Biochemist: Which surface does this minibinder cover on its target, a VOC family protein from Actinomycetota?

Structural biologist: Mostly the N-terminal strand, a second strand further along the chain, and nearby loops. The structures and outcomes all come from prediction, with no binding measurements behind them.

Biochemist: The target sequence is: MLYYVSLNVSDIERSGSFYDAVLAPLGWRRQEDSPEVISWGMNRPALYITRSDASRPGFGKVSFPANSIPAVKASYESGLSNGGEPVAEPGAAPAHGGRSYAARLRDPDGYEVEIVSAPE

The starting binder is: SEEEEEEIFNLLLDMGFSEEEIEEGDLELSGKATKEQLEELFSKIAEENGNPVSFSPADEDDKAPIRLKKQ

This is the structural model for those sequences.
Amino acid sequence: MLYYVSLNVSDIERSGSFYDAVLAPLGWRRQEDSPEVISWGMNRPALYITRSDASRPGFGKVSFPANSIPAVKASYESGLSNGGEPVAEPGAAPAHGGRSYAARLRDPDGYEVEIVSAPE
Amino acid sequence: SEEEEEEIFNLLLDMGFSEEEIEEGDLELSGKATKEQLEELFSKIAEENGNPVSFSPADEDDKAPIRLKKQ
């Protein structure tokens, strides 16, 4: 049995567009796609969003791995164009170790979204 | 793995979920756990899924509006 994290979101279409934009440069596709739940992954779902009628701001940070610096940049720029807000521009991220490269956005509900490329 | 699944199950019990709730597989996590418990839970889920997606709650923030879903 597998468990998945689901973020509660207030507007599933809006959040769906945001995560499409952020995750496509990482090679992820929608897997599940309904009015209540959307999921993304490469072979199988890895992130879910669930529509919630309770209006609560998002807390916390979701981190996604990227396999290259260009993927981090593309994910960040696409997220900004699709409802995201900037938190940290793409750049060197020594806090993630070595020559790591990261960017951080805020999603439409207030969740922080981080994209990290670490050296091979 | 069965070991990773058992660890997740036991963490959920420690958070106060019943076996019936865990088997149903749609768990509201807001206000159920400490930051440390949430970090451990999400780390184990990422490890079991073989997927490096991770979630980090804010400092002392056990009110994150997130759910845990079973496949």

How do they fit together?

Structural biologist: The binder pairs its third strand with the target's Tyr4 and Ser6, and its second with the target's Lys61 and Ser63. Its helices lie against the target's N-terminal residues.

Biochemist: What does L12E, in the binder's first helix, do?

Structural biologist: Predicted binding is weaker than for the starting design. Leu12 rests against the target's Tyr3, and with glutamate there the complex cannot be modelled reliably. A carboxylate is probably costly to bury beside that aromatic ring.

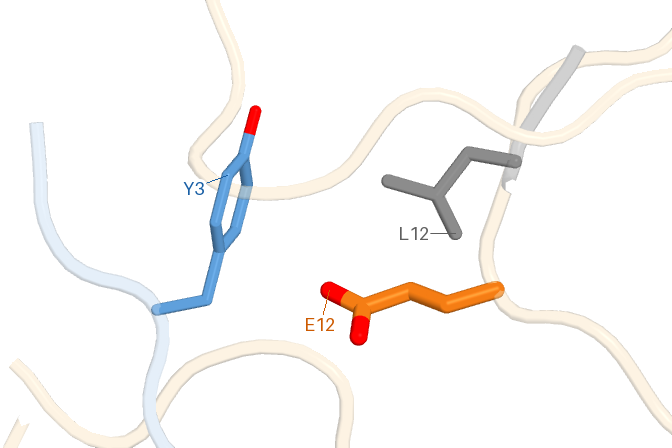
L12E is overlaid on the starting pose near Tyr3, with the old side chain gray, the new one orange and target residues blue. The close-ups each come from a single predicted structure, whose polar contacts are dashed; only those that persist from model to model count as bonds in the text.

Biochemist: And K69W, in the third strand?

Structural biologist: It scores about level with the start. Both residues hydrogen-bond through the backbone to the target's Tyr4. Tryptophan adds a hydrogen bond to the target's Ser6 but gives up lysine's contact with Thr50, perhaps an even trade. Lys69 stays.

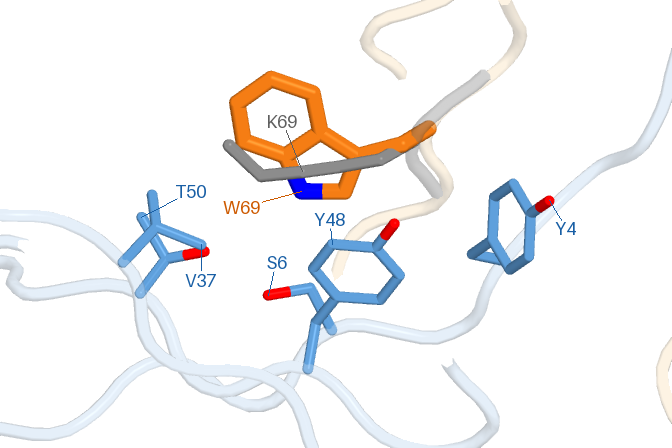
K69W is shown with the target's Tyr4, Ser6, Tyr48 and Thr50.

Biochemist: What about D61Y, in a loop?

Structural biologist: Predicted binding is essentially unchanged, so Asp61 remains. Neither side chain makes lasting contact with the target, and an aromatic ring has little to offer without a surface to lie against.

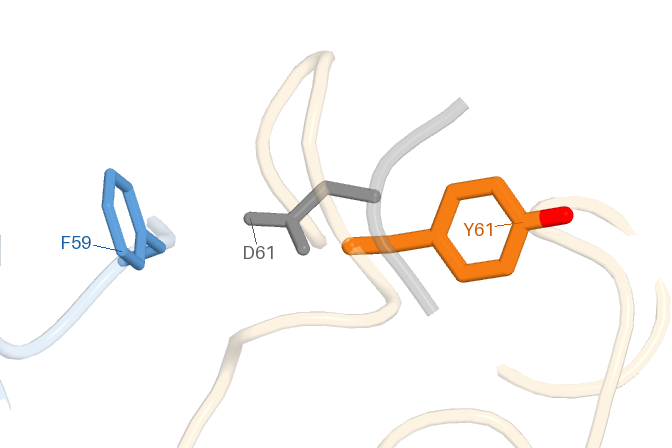
D61Y appears with the target's Phe59.

Biochemist: How do L68K and K70R fare together?

Structural biologist: This mutant scores below the start, and its placement is uncertain. Leu68 originally touches the target's Tyr3 and Tyr4, while Lys70 touches Met1 and Tyr3. I suspect the charge replacing leucine, since lysine to arginine is conservative, but the pair doesn't separate them.

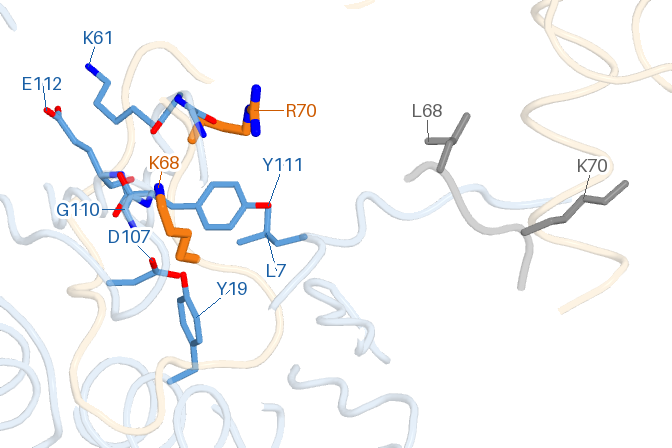
L68K and K70R are overlaid on the starting pose, with target residues including Leu7, Phe59 and Tyr111.

Biochemist: What happens with P65N, just before the third strand?

Structural biologist: It is predicted to boost binding, and becomes the current lead. Proline already makes backbone hydrogen bonds to the target's Asn8 and Tyr111. Asparagine keeps hold of both and adds side-chain hydrogen bonds to Asn8 and the backbone of Arg56. Its amide can donate and accept, as proline's ring cannot, which seems to suit this polar spot.

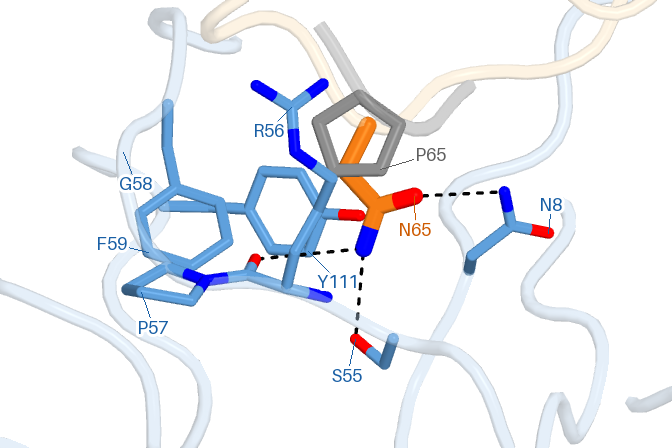
P65N is shown among the target's Asn8, Arg56, Phe59 and Tyr111.

Biochemist: Then E5Q, in the first helix, with L68W?

Structural biologist: The pair scores below the current lead. Gln5 reaches the target's Tyr3, whereas Glu5 has no persistent partner in the lead, and Trp68 meets Tyr3 just as leucine does. Those contacts don't explain the decline, though tryptophan may be too bulky here.

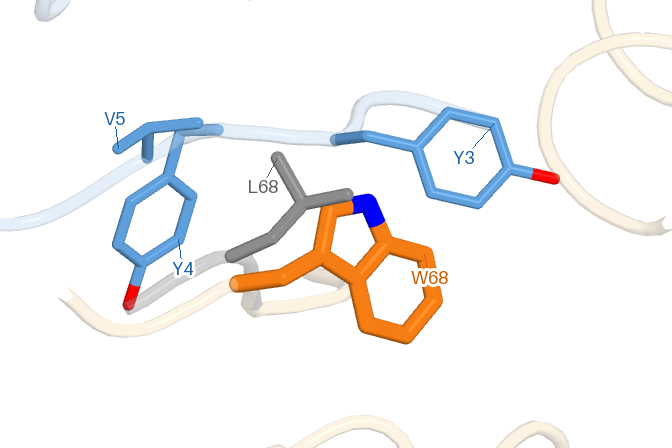
L68W is drawn beside the target's Tyr3, Tyr4 and Val5.

Biochemist: And P52L with S54R, leading into the second strand?

Structural biologist: Predicted binding is much stronger, and both substitutions join the current lead. Pro52 touches the target's Pro65, whereas leucine lies against its Trp28 and Ala46. Arg54 retains serine's backbone bond to the target's Ser63. The binder's Asn49 and Asn51 lose hydrogen bonds, so the new hydrophobic contact is a plausible source of the gain, although arginine may contribute.

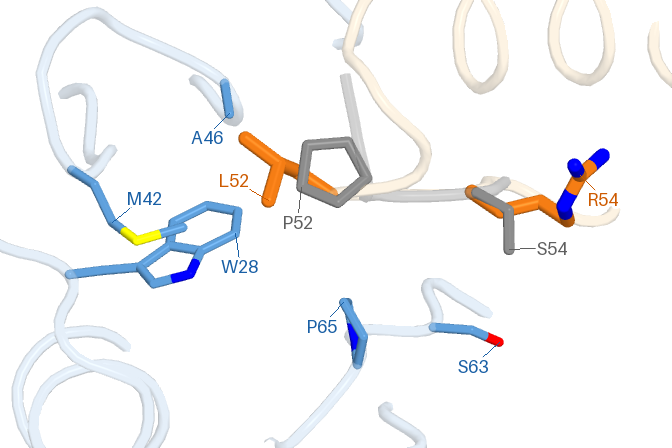
P52L and S54R are shown with the target's Trp28, Ala46, Ser63 and Pro65.

Biochemist: What does A64P do, next to the binder's Asn65?

Structural biologist: It is predicted to diminish binding. Ala64 only grazes the target's Phe59, and proline loses even that. The binder's Ala58 and Lys63 also leave that ring, while Asp61 moves onto it. Proline's restricted backbone probably reshapes the loop, so alanine stays.

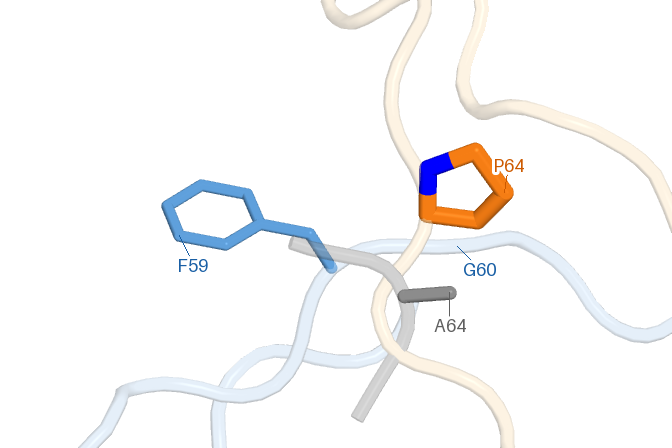
A64P appears beside the target's Phe59 and Gly60.

Biochemist: And its other neighbour, with I66L?

Structural biologist: That scores about the same as the current lead, which keeps Ile66. Either side chain sits against the target's Leu7, so the site appears to accept both aliphatic shapes. The binder's Val53 picks up the target's Trp28 and Leu47, without evident benefit.

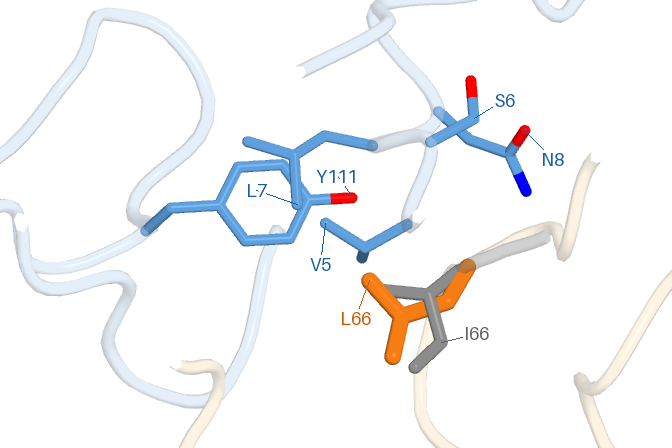
I66L is shown with target residues including Val5, Leu7 and Tyr111.

Biochemist: What about I45Y, in the third helix?

Structural biologist: Predicted binding is far weaker, and no dependable arrangement of the chains emerges. In the current lead, Ile45 just brushes the target's Tyr3. Light contact need not mean spare room, and a tyrosine may crowd either the target or the binder's own core.

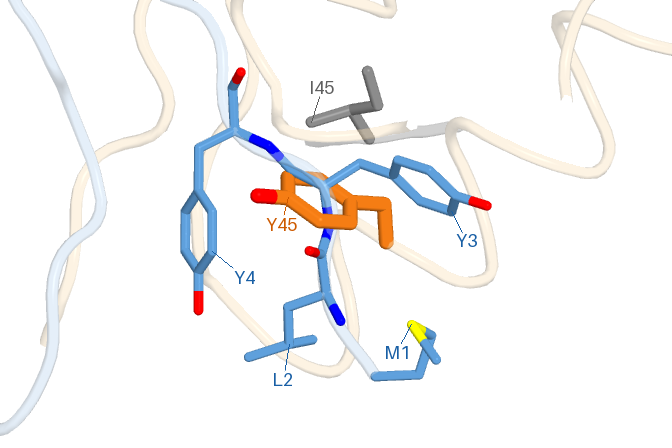
I45Y is overlaid on the lead's pose near the target's Met1, Leu2, Tyr3 and Tyr4.

Biochemist: How does I8K, in the first helix, compare?

Structural biologist: It scores below the current lead. Lysine preserves isoleucine's contact with the target's Tyr3 and adds a hydrogen bond to the backbone of Met1. Elsewhere, the binder's Ile22 and Leu27 engage Tyr3, but Asn65 and Arg67 fit less closely against the target's Asn8. The new bond may not repay putting a charge in a hydrophobic cluster.

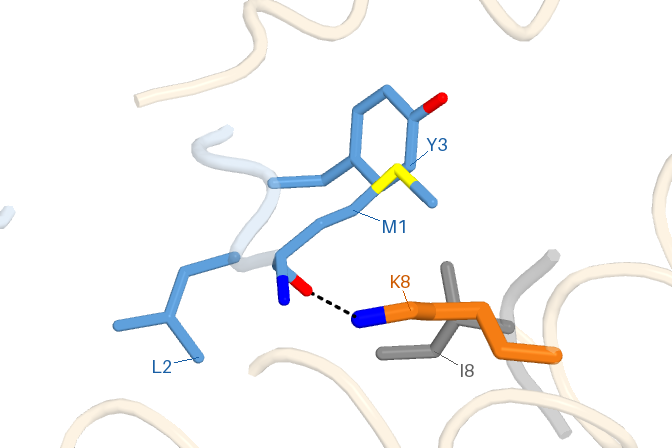
I8K is drawn with the target's Met1, Leu2 and Tyr3.

Biochemist: And F55Q combined with N65S?

Structural biologist: Together they are predicted to diminish binding sharply, leaving the binder's position unresolved. Phe55, in the second strand, normally fits against the target's Val5, Leu7, Gly60 and Lys61, and polar glutamine is a poor replacement for that ring. Serine may also be too short for asparagine's hydrogen bonds to the target's Asn8 and Arg56. Either loss could be responsible.

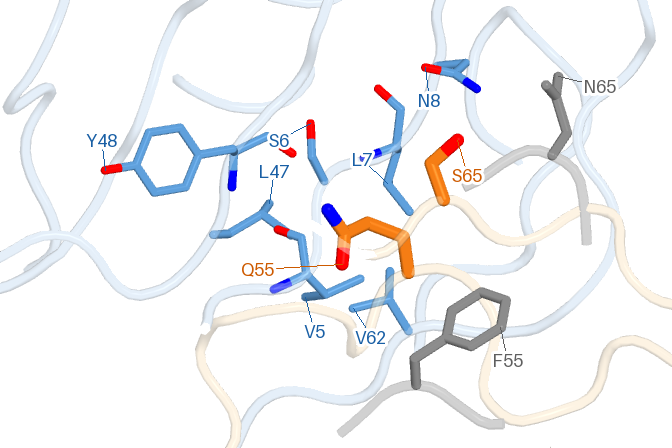
F55Q and N65S are overlaid on the lead's pose, with target residues including Val5, Leu7, Asn8 and Val62.

Biochemist: What comes of L52V with R54E?

Structural biologist: Predicted binding is weaker than for the current lead. Valine still touches the target's Trp28 but no longer reaches Ala46, while Glu54 keeps the backbone bond to the target's Ser63. Shorter reach could account for it, as could the reversed charge.

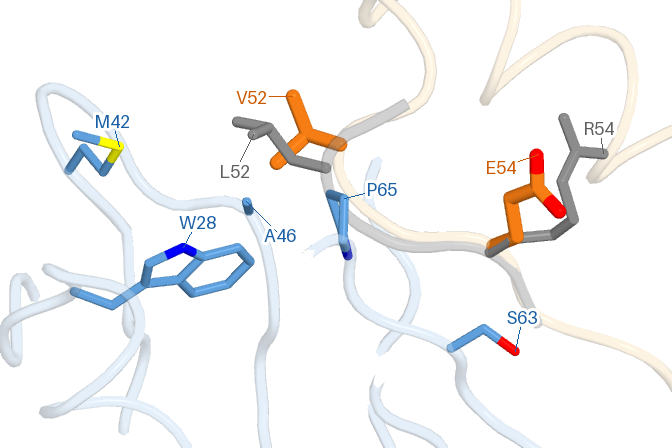
L52V and R54E appear with the target's Trp28, Ala46 and Ser63.

Biochemist: And F42I, in the third helix, with K63Y in the loop?

Structural biologist: That mutant scores far below the current lead. Phe42 sits against the target's Val5, which isoleucine hardly reaches. Tyr63 loses lysine's contact with the target's Phe59, and the binder's Leu52 slips off the target's Trp28. With several patches loosened, I can't assign the loss to one substitution.

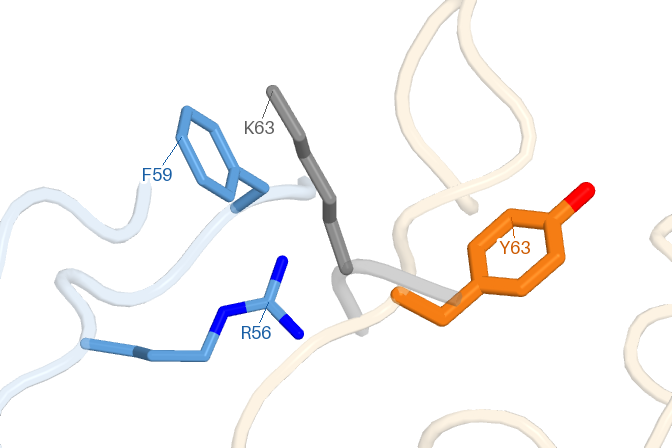
K63Y is shown with the target's Arg56 and Phe59.

Biochemist: What about F42L with L52F?

Structural biologist: Predicted binding is much weaker here too. Leu42 only skims the target's Val5. Phe52 keeps the target's Trp28 and exchanges Ala46 for Met42 and Pro65. Both mutants lacking Phe42 fare badly, which suggests its ring is needed to reach Val5, though each carries another change.

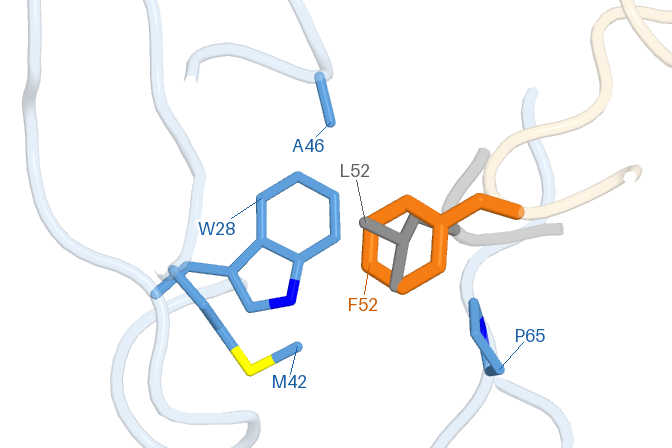
L52F is drawn among the target's Trp28, Met42, Ala46 and Pro65.

Biochemist: How does I45V do with S56D, in the second strand?

Structural biologist: It scores far above the current lead and takes its place. Valine settles against the target's Tyr3 more fully than the larger isoleucine, consistent with a tight space. Asp56 keeps serine's backbone bond and contact with the target's Lys61, and its negative charge may complement that lysine, though no salt bridge is seen. The binder's Val53 gains the target's Trp28 and Leu47, and Ala64 bonds through its backbone to the target's Arg56, while Asn65 loses its backbone pairing with Asn8. Neither substitution can be credited alone.

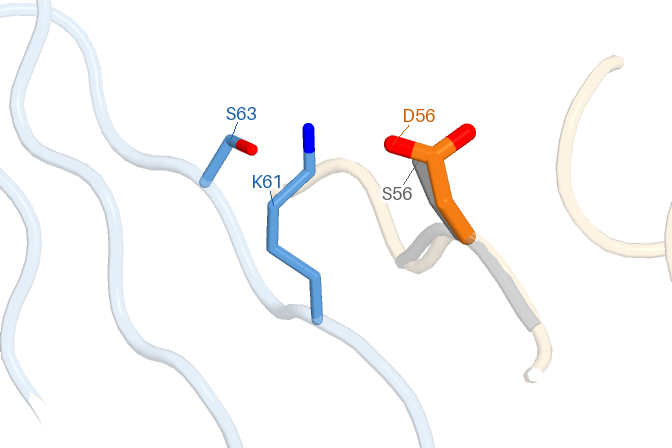
S56D is shown beside the target's Lys61 and Ser63.

Biochemist: And A64V with N65L?

Structural biologist: They are predicted to diminish binding greatly. Val64 loses alanine's backbone bond to the target's Arg56. Leu65 makes only glancing contact with the target's Asn8, and asparagine's hydrogen bonds to Asn8, Arg56, Pro57 and Tyr111 disappear. The binder's Arg67 loses its bond to Asn8 as well. Leucine resembles asparagine in size but lacks the amide, a likely cause, although valine may also disturb the loop.

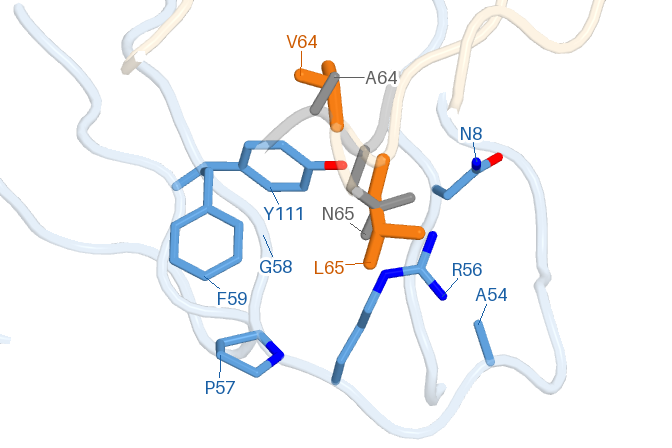
A64V and N65L appear with target residues including Asn8, Arg56, Pro57 and Tyr111.

Biochemist: Which design comes out best overall?

Structural biologist: The one carrying I45V, P52L, S54R, S56D and P65N. It scores far above the start, and its interface is modelled with confidence. Its sequence is: SEEEEEEIFNLLLDMGFSEEEIEEGDLELSGKATKEQLEELFSKVAEENGNLVRFDPADEDDKANIRLKKQ

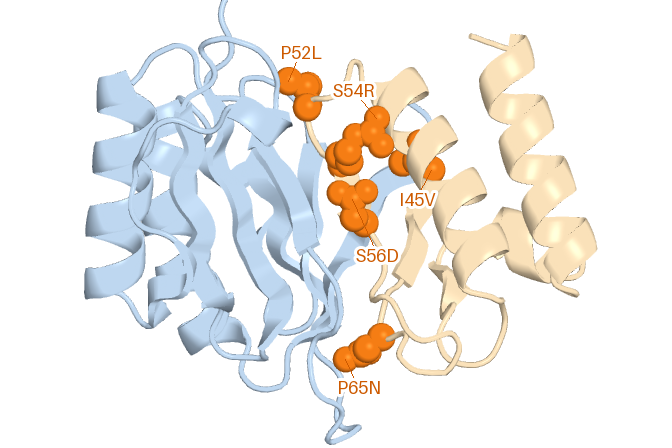
The final complex has the target in pale blue and the binder in pale orange, with side chains changed from the start as orange spheres.

Biochemist: So what does this target want from a binder?

Structural biologist: The predictions favor backbone pairing with both target strands, supported by well-fitted hydrophobic side chains. The target's Tyr3 is best surrounded by aliphatic residues: the binder's Ile8, Leu12, Val45 and Leu68. The binder's Phe42 and Phe55 supply rings against the target's Val5, Leu52 and Val53 cover its Trp28, and isoleucine or leucine at binder position 66 meets its Leu7.

At the polar sites, they favor the binder's Asn65 for hydrogen bonding around the target's Asn8 and Arg56, with alanine just before it. Arg54 and Asp56 suit the binder's second strand, though like Val45 and Leu52 they are only seen to help in pairs.

The predictions argue against charge at binder positions 8 and 12, a large ring at 45 and proline at 64. More tentatively, because the evidence comes from paired substitutions, avoid lysine or tryptophan at 68, removing either phenylalanine, or giving up the amide at 65.